# Nanobody mutations at a helical patch of OHCU decarboxylase

The surface this nanobody covered on 2-oxo-4-hydroxy-4-carboxy-5-ureidoimidazoline (OHCU) decarboxylase was a patch of helices and adjoining loops, with charged side chains set among hydrophobic ones. Every structure here was computed, as was every verdict on binding; nothing was measured.

Target sequence: MADHTLDDLNEADEETFVDALGDVYETSPWVAERVVADRPFDSVEDLHEHMAGAVRDASAEHKLALLRAHPDLGEQTEMTDASEREQASAGLDELSPEQYETFQRLNETYRDRFGFPFIMAVKGASPDEIQAAMEERIDNSEATEFQTALDQVHEIARLRLEERFGE

Starting nanobody: QVQLVESGGGLVQAGGSLRLSCAASGRNFGKLLIGWFRQAPGKEREFVAVVRLFEDTTDYAHSVKGRFTISRDNAKNTVYLQMNSLKPEDTAVYYCAVSNSDDLERGWDYWGQGTQVTVSS

Numbering runs sequentially along each chain and follows no antibody scheme. In the starting model, the binder's Leu32 and Phe54 rested against target Leu64 and its neighbours, while Asn28 hydrogen-bonded to the backbone of target Arg113 and Phe114. Salt bridges joined binder Arg27 to target Asp112, binder Lys31 and Arg72 to target Glu142, and binder Arg106 to target Glu61.

Each design added a single mutation to the incumbent, meaning the best sequence up to that point.

## CDR2 and the helix bearing target Glu142

The p.Leu53Thr variant, in CDR2, was predicted to bind more tightly than the starting nanobody. Leucine had only grazed target Glu142 and Ala143, and threonine did the same. Elsewhere, binder Asn28 and Asp102 lost packing against target Gly115 and Ala60, respectively, so the contacts did not explain the gain. This design became the incumbent.

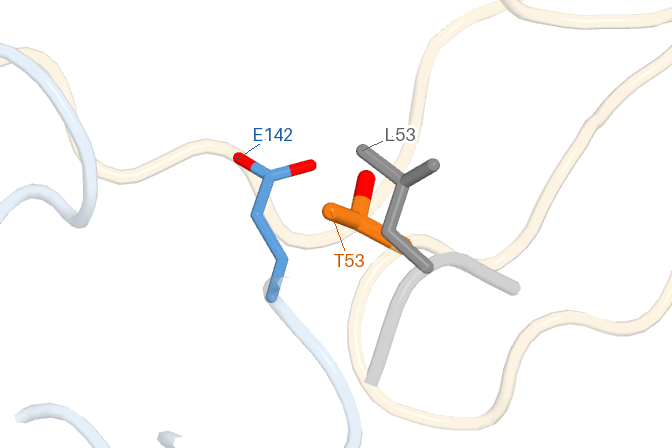
The p.Leu53Thr site near target Glu142, with the old side chain in gray, the new one in orange and target residues in blue. Each close-up shows one of several predicted models, with close polar atoms joined by dashes; the description keeps to bonds found in a majority of the models.

Under p.Phe54Ile, one position along, predicted binding was far worse. The phenylalanine ring had lain against target Leu64, Phe116, Glu142 and Phe146, whereas the isoleucine variant could not be placed reliably. Isoleucine is hydrophobic too, but its shorter, branched shape probably could not replace a broad ring. Phe54 stayed.

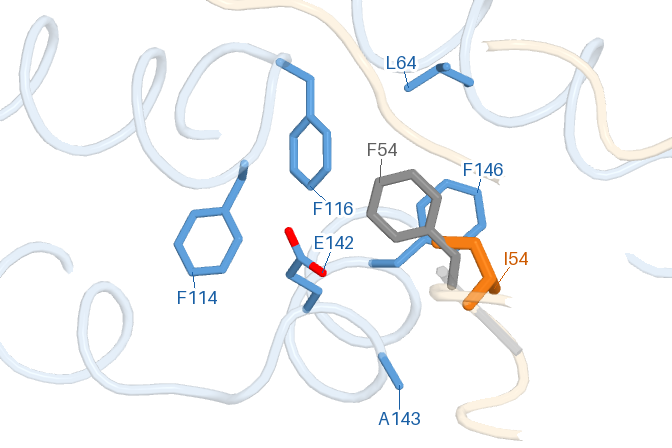
The p.Phe54Ile site with target Leu64, Phe116, Glu142 and Phe146.

## Contacts around target Leu64 and Glu142

In CDR1, p.Gly30Ser likely made the nanobody a looser binder, according to the models. Glycine had sat at the fringe of target Leu64, Arg68 and Gly115. Serine added a hydrogen bond to Arg68, and the salt bridge from binder Arg27 to target Asp112 reappeared. Perhaps the loop needed glycine's small size or backbone freedom more than those bonds, and Gly30 was retained.

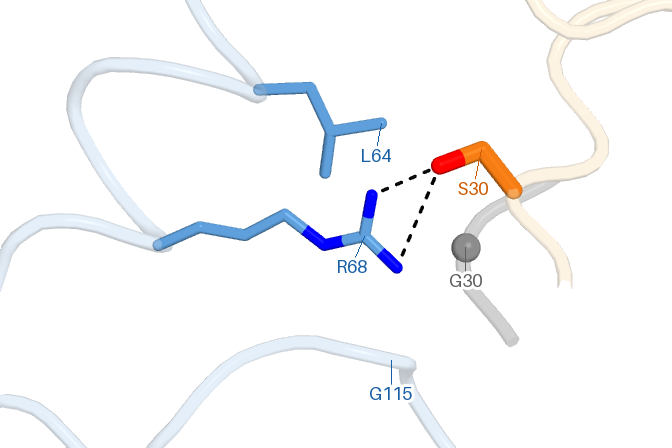
The p.Gly30Ser site beside target Leu64, Arg68 and Gly115.

The CDR2 variant p.Thr53Ser was expected to bind less tightly than the incumbent. Where threonine had hardly met the target, serine hydrogen-bonded to Glu142, and binder Arg27 again paired with target Asp112. As the contacts pointed the other way, one possible explanation was that threonine's extra methyl group helped shape the loop. Thr53 was kept.

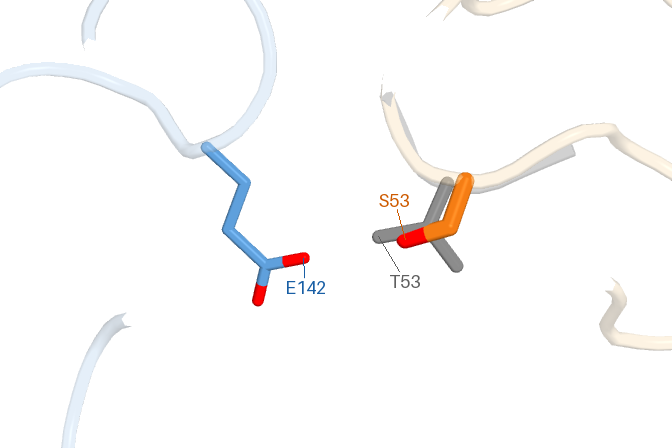
The p.Thr53Ser site next to target Glu142.

With p.Lys31Tyr in CDR1, computed binding was essentially unaffected. Lysine's salt bridge to target Glu142 disappeared, and tyrosine found no lasting contact in its place. That suggested the lysine's bridge contributed little, possibly because binder Arg72 had also been pairing with the same glutamate. The incumbent stood.

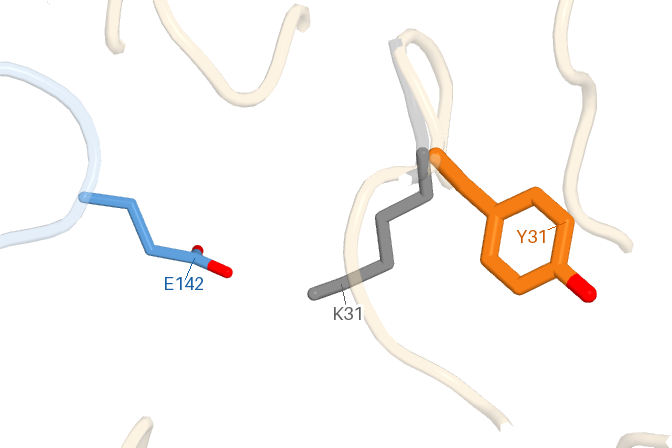
The p.Lys31Tyr site facing target Glu142.

The p.Gly30Arg mutation made the nanobody a much looser binder in the predictions. Glycine's light touch on target Leu64, Arg68 and Gly115 gave way to a complex with no dependable geometry. Crowding and repulsion from Arg68 were both plausible, though the setback with neutral serine suggested that this CDR1 position simply preferred no side chain. Glycine remained.

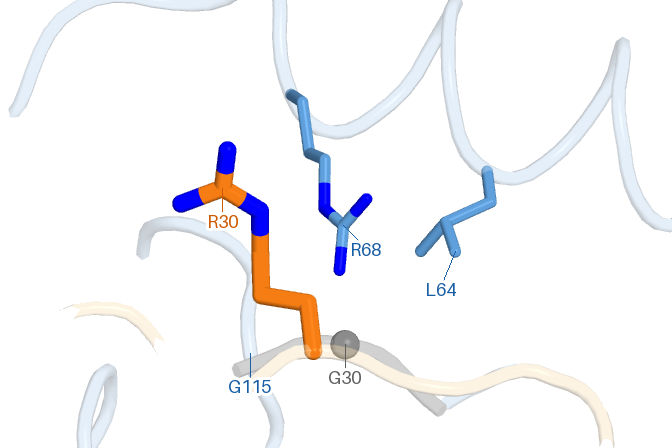
The p.Gly30Arg site with target Leu64, Arg68 and Gly115.

The p.Leu32Phe variant, also in CDR1, was predicted to hold the target less tightly than the incumbent. Leucine had nestled against target Ala60, Glu61 and Leu64, but with phenylalanine the binding mode was uncertain. A larger, stiffer ring may have fitted this helix surface poorly, and it was not adopted.

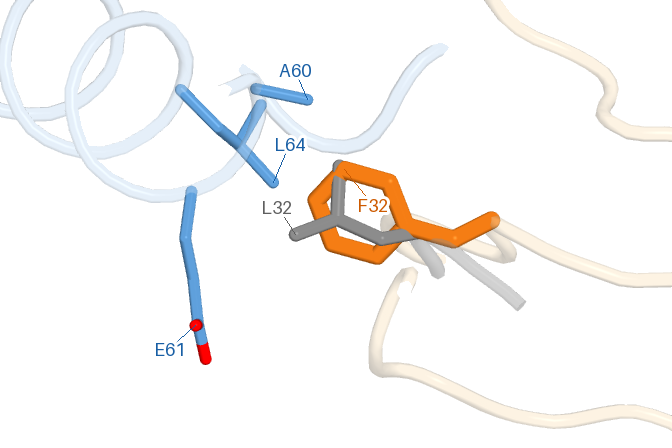
The p.Leu32Phe site against target Ala60, Glu61 and Leu64.

## The edges and hydrophobic centre of the patch

Under p.Phe29Trp, modelled binding stayed about the same. This CDR1 phenylalanine had only brushed target Asp112 and Gly115, and tryptophan made no consistent contact. Exchanging aromatic rings apparently mattered little at a position so weakly involved in the interface, so Phe29 remained.

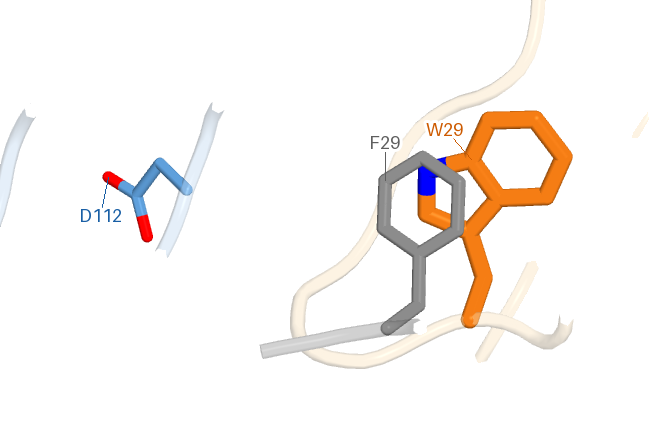
The p.Phe29Trp site near target Asp112.

By prediction, p.Thr53Gly made the nanobody a far looser binder. Threonine had merely skirted target Glu142 and Ala143, yet the glycine variant had no well-defined placement. With leucine, serine and glycine all behind threonine, a compact, β-branched side chain seemed to suit this spot, perhaps by steadying CDR2 beside the ring at position 54. The incumbent kept Thr53.

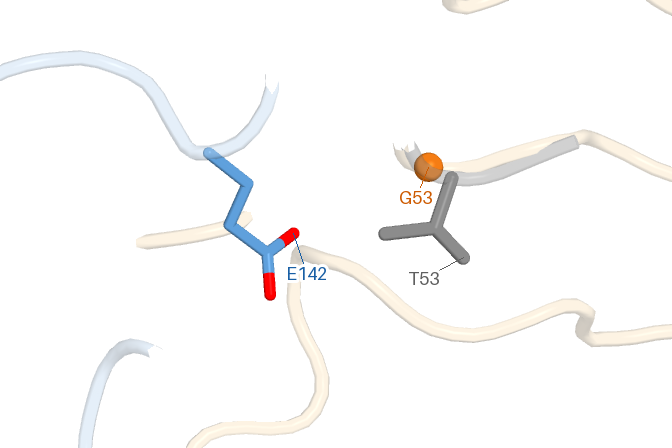
The p.Thr53Gly variant laid onto the incumbent's pose, beside target Glu142.

The p.Phe54Asn variant was expected to bind far less tightly than the incumbent. Phenylalanine had covered target Leu64, Phe116, Glu142 and Phe146, while asparagine yielded no trustworthy complex. A small polar amide is a poor partner for a largely hydrophobic surface, and together with isoleucine it pointed to a need for an aromatic ring in CDR2. The mutation was dropped.

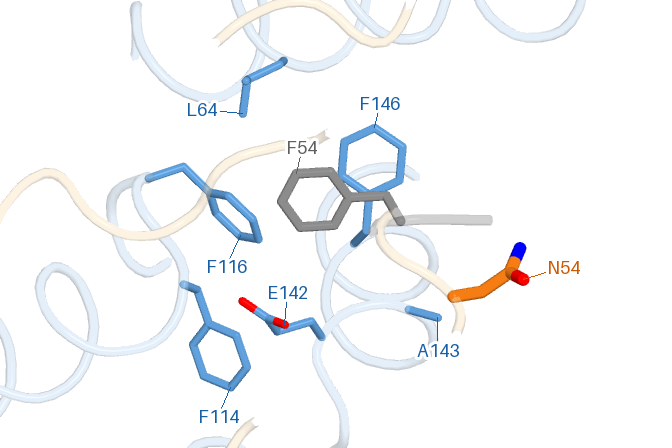
The p.Phe54Asn variant overlaid on the incumbent's pose, with target Leu64, Phe116, Glu142 and Phe146.

With p.Asp56Glu, further along CDR2, predicted binding was effectively unchanged. Aspartate had scarcely reached target Ala143, whereas the longer glutamate leaned on it. Binder Asn28 also gained packing against target Arg113, Phe114 and Gly115. The added contact brought no clear benefit, so Asp56 stayed.

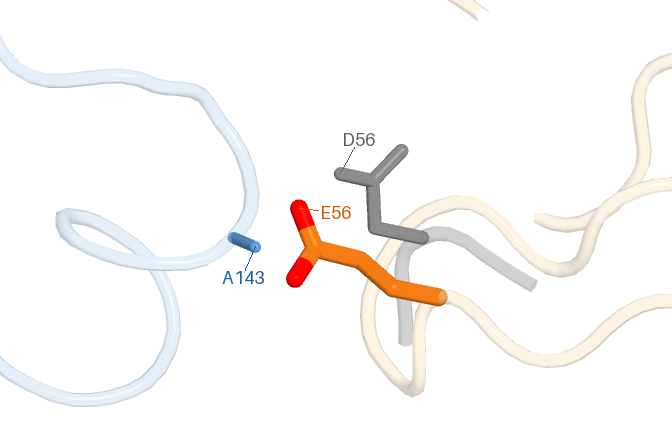
The p.Asp56Glu site beside target Ala143.

## CDR1 and CDR2 between target Asp112 and Phe146

In CDR1, p.Asn28Ser likely left the nanobody neither tighter nor looser in the models. The incumbent's asparagine had been only loosely associated with target Arg68, Arg111, Asp112 and Gly115. Serine hydrogen-bonded to the backbone of Arg111 and Asp112 and rested on Asp112, while binder Asp102 regained its packing on target Ala60. Either small, neutral polar residue seemed acceptable at this stage, and Asn28 was retained.

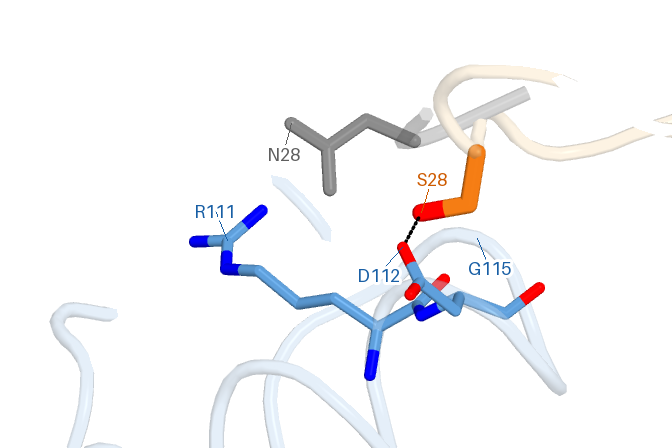
The p.Asn28Ser site with target Arg111, Asp112 and Gly115.

The p.Lys31Arg variant was predicted to bind more tightly than the incumbent. Arginine preserved this CDR1 position's salt bridge to target Glu142. Nearby, binder Arg27 paired with target Asp112, and binder Asn28 gained a backbone-to-backbone hydrogen bond with Asp112 and packing on Arg113, although binder Phe54 lost contact with target Phe116.

Since tyrosine had matched lysine, charge alone was an unlikely explanation. Arginine's longer reach and flat guanidinium group may have seated the loop better. The new incumbent carried Thr53 and Arg31.

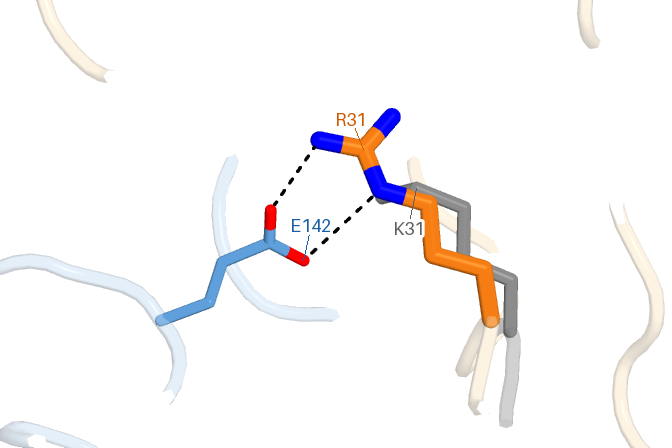
The p.Lys31Arg site facing target Glu142.

Under p.Phe54Trp in CDR2, computed binding was far better. Phenylalanine had by now been packing only on target Phe146, whereas tryptophan spanned both Phe146 and Ala60. Binder Thr53 gained a backbone-to-backbone hydrogen bond with target Ala143, and binder Asn28 bonded to the backbone of target Phe114. A backbone hydrogen bond from framework Asn74 to target Arg113 was lost.

The larger indole probably filled the space between the helices more completely, which also fitted the poor predictions for isoleucine and asparagine. Trp54 joined Thr53 and Arg31 in the incumbent.

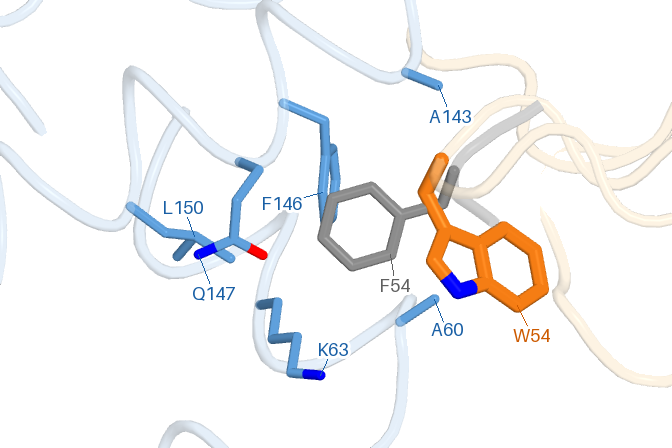
The p.Phe54Trp site with target Ala60, Lys63, Ala143, Phe146, Gln147 and Leu150.

## Polar contacts of CDR1 and CDR3

The p.Asn28Trp mutation made the nanobody a much looser binder by prediction. In the incumbent, this CDR1 asparagine hydrogen-bonded to the backbone of target Asp112, Arg113 and Phe114 and to Glu142, while tucking against Arg113, Phe114 and Gly115. The tryptophan variant did not settle into a convincing complex. An indole was presumably too bulky for a niche that had accepted asparagine and serine, so Asn28 stayed.

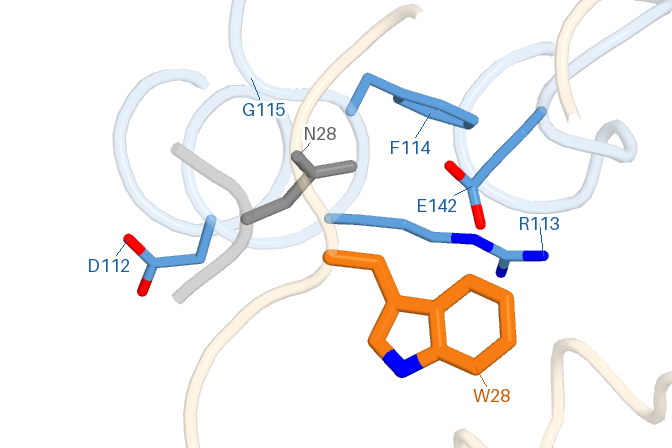
The p.Asn28Trp variant laid onto the incumbent's pose, with target Asp112, Arg113, Phe114, Gly115 and Glu142.

The p.Asn28Asp variant was expected to bind less tightly than the incumbent. Asparagine's network was replaced by a salt bridge to target Arg111 and a backbone hydrogen bond to target Arg68. Binder Arg27 moved from target Asp112 to Glu108, binder Arg31 bonded to the Asp112 backbone, and binder Asp56 left target Ala143.

Unlike asparagine or serine, charged aspartate has no side-chain hydrogen to donate to backbone carbonyls, which may have driven this rearrangement. It was not carried forward.

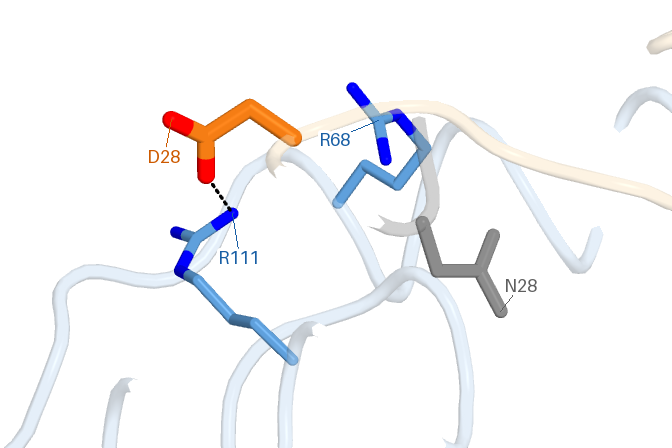
The p.Asn28Asp site with target Arg68 and Arg111, the incumbent laid onto the variant's pose.

With p.Asp102Lys in CDR3, predicted binding was far worse. Aspartate had packed on target Ala60 and hydrogen-bonded to its backbone, despite lying near the like-charged Glu61. Lysine might have complemented that glutamate, but the variant's position on the target was unresolved. The short carboxylate's backbone bond may have mattered more than the repulsion, and Asp102 remained.

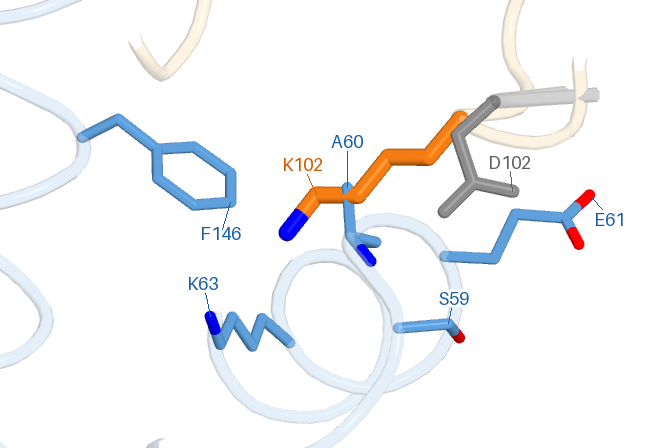
The p.Asp102Lys variant overlaid on the incumbent's pose, with target Ser59, Ala60, Glu61 and Lys63.

In CDR1, p.Arg31Phe likely made the nanobody a looser binder, as modelled. Arginine's salt bridge to target Glu142 vanished, and phenylalanine held no stable contact. Binder Asn28 lost its backbone bond to target Asp112 and its hold on Arg113. New links ran from binder Arg27 to target Glu108, from binder Phe29 to the target Asp112 backbone, and from binder Asn100 to target Arg68. The shift supported the idea that arginine helped position CDR1, and Arg31 was kept.

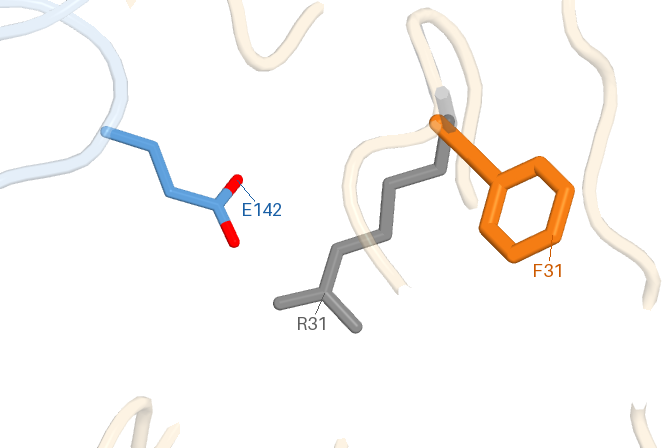
The p.Arg31Phe site near target Glu142.

## The complete interface

The best design overall combined p.Lys31Arg, p.Leu53Thr and p.Phe54Trp. It was predicted to bind far better than the starting nanobody, and its interface was modelled with confidence.

Final nanobody: QVQLVESGGGLVQAGGSLRLSCAASGRNFGRLLIGWFRQAPGKEREFVAVVRTWEDTTDYAHSVKGRFTISRDNAKNTVYLQMNSLKPEDTAVYYCAVSNSDDLERGWDYWGQGTQVTVSS

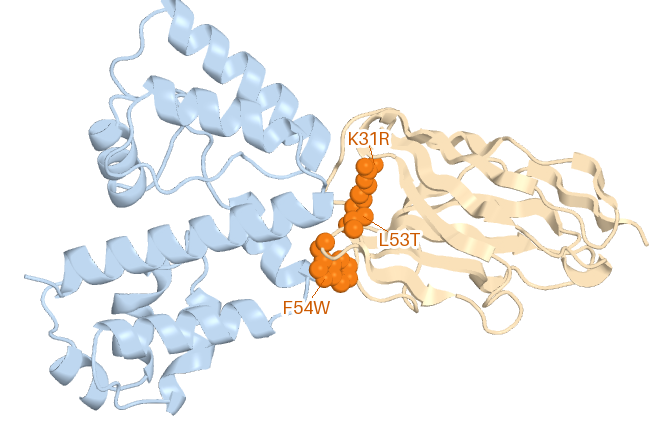
The final complex, with the target in pale blue, the binder in pale orange and the side chains that differ from the start as orange spheres.

## What this target wants from a binder

Above all, the predictions favored a large aromatic at binder position 54, with tryptophan spanning target Ala60 and Phe146. They preferred compact threonine beside it at 53 and leucine over phenylalanine at 32, against target Leu64. CDR1 did best with arginine at 31 facing target Glu142, glycine at 30, and a small, neutral hydrogen-bonding residue at 28 along the target backbone near Asp112. In CDR3, aspartate at 102 was favored for its place against target Ala60. Binder Arg27, Arg72 and Arg106 supplied further salt bridges, though their importance went untested, and positions 29 and 56 tolerated conservative swaps.

The predictions disfavored smaller, non-aromatic residues at 54, trimming the threonine at 53, adding a side chain at 30, bulk or negative charge at 28, and lysine at 102. A new hydrogen bond or salt bridge was a poor guide on its own, since several designs gained one and still lost predicted affinity.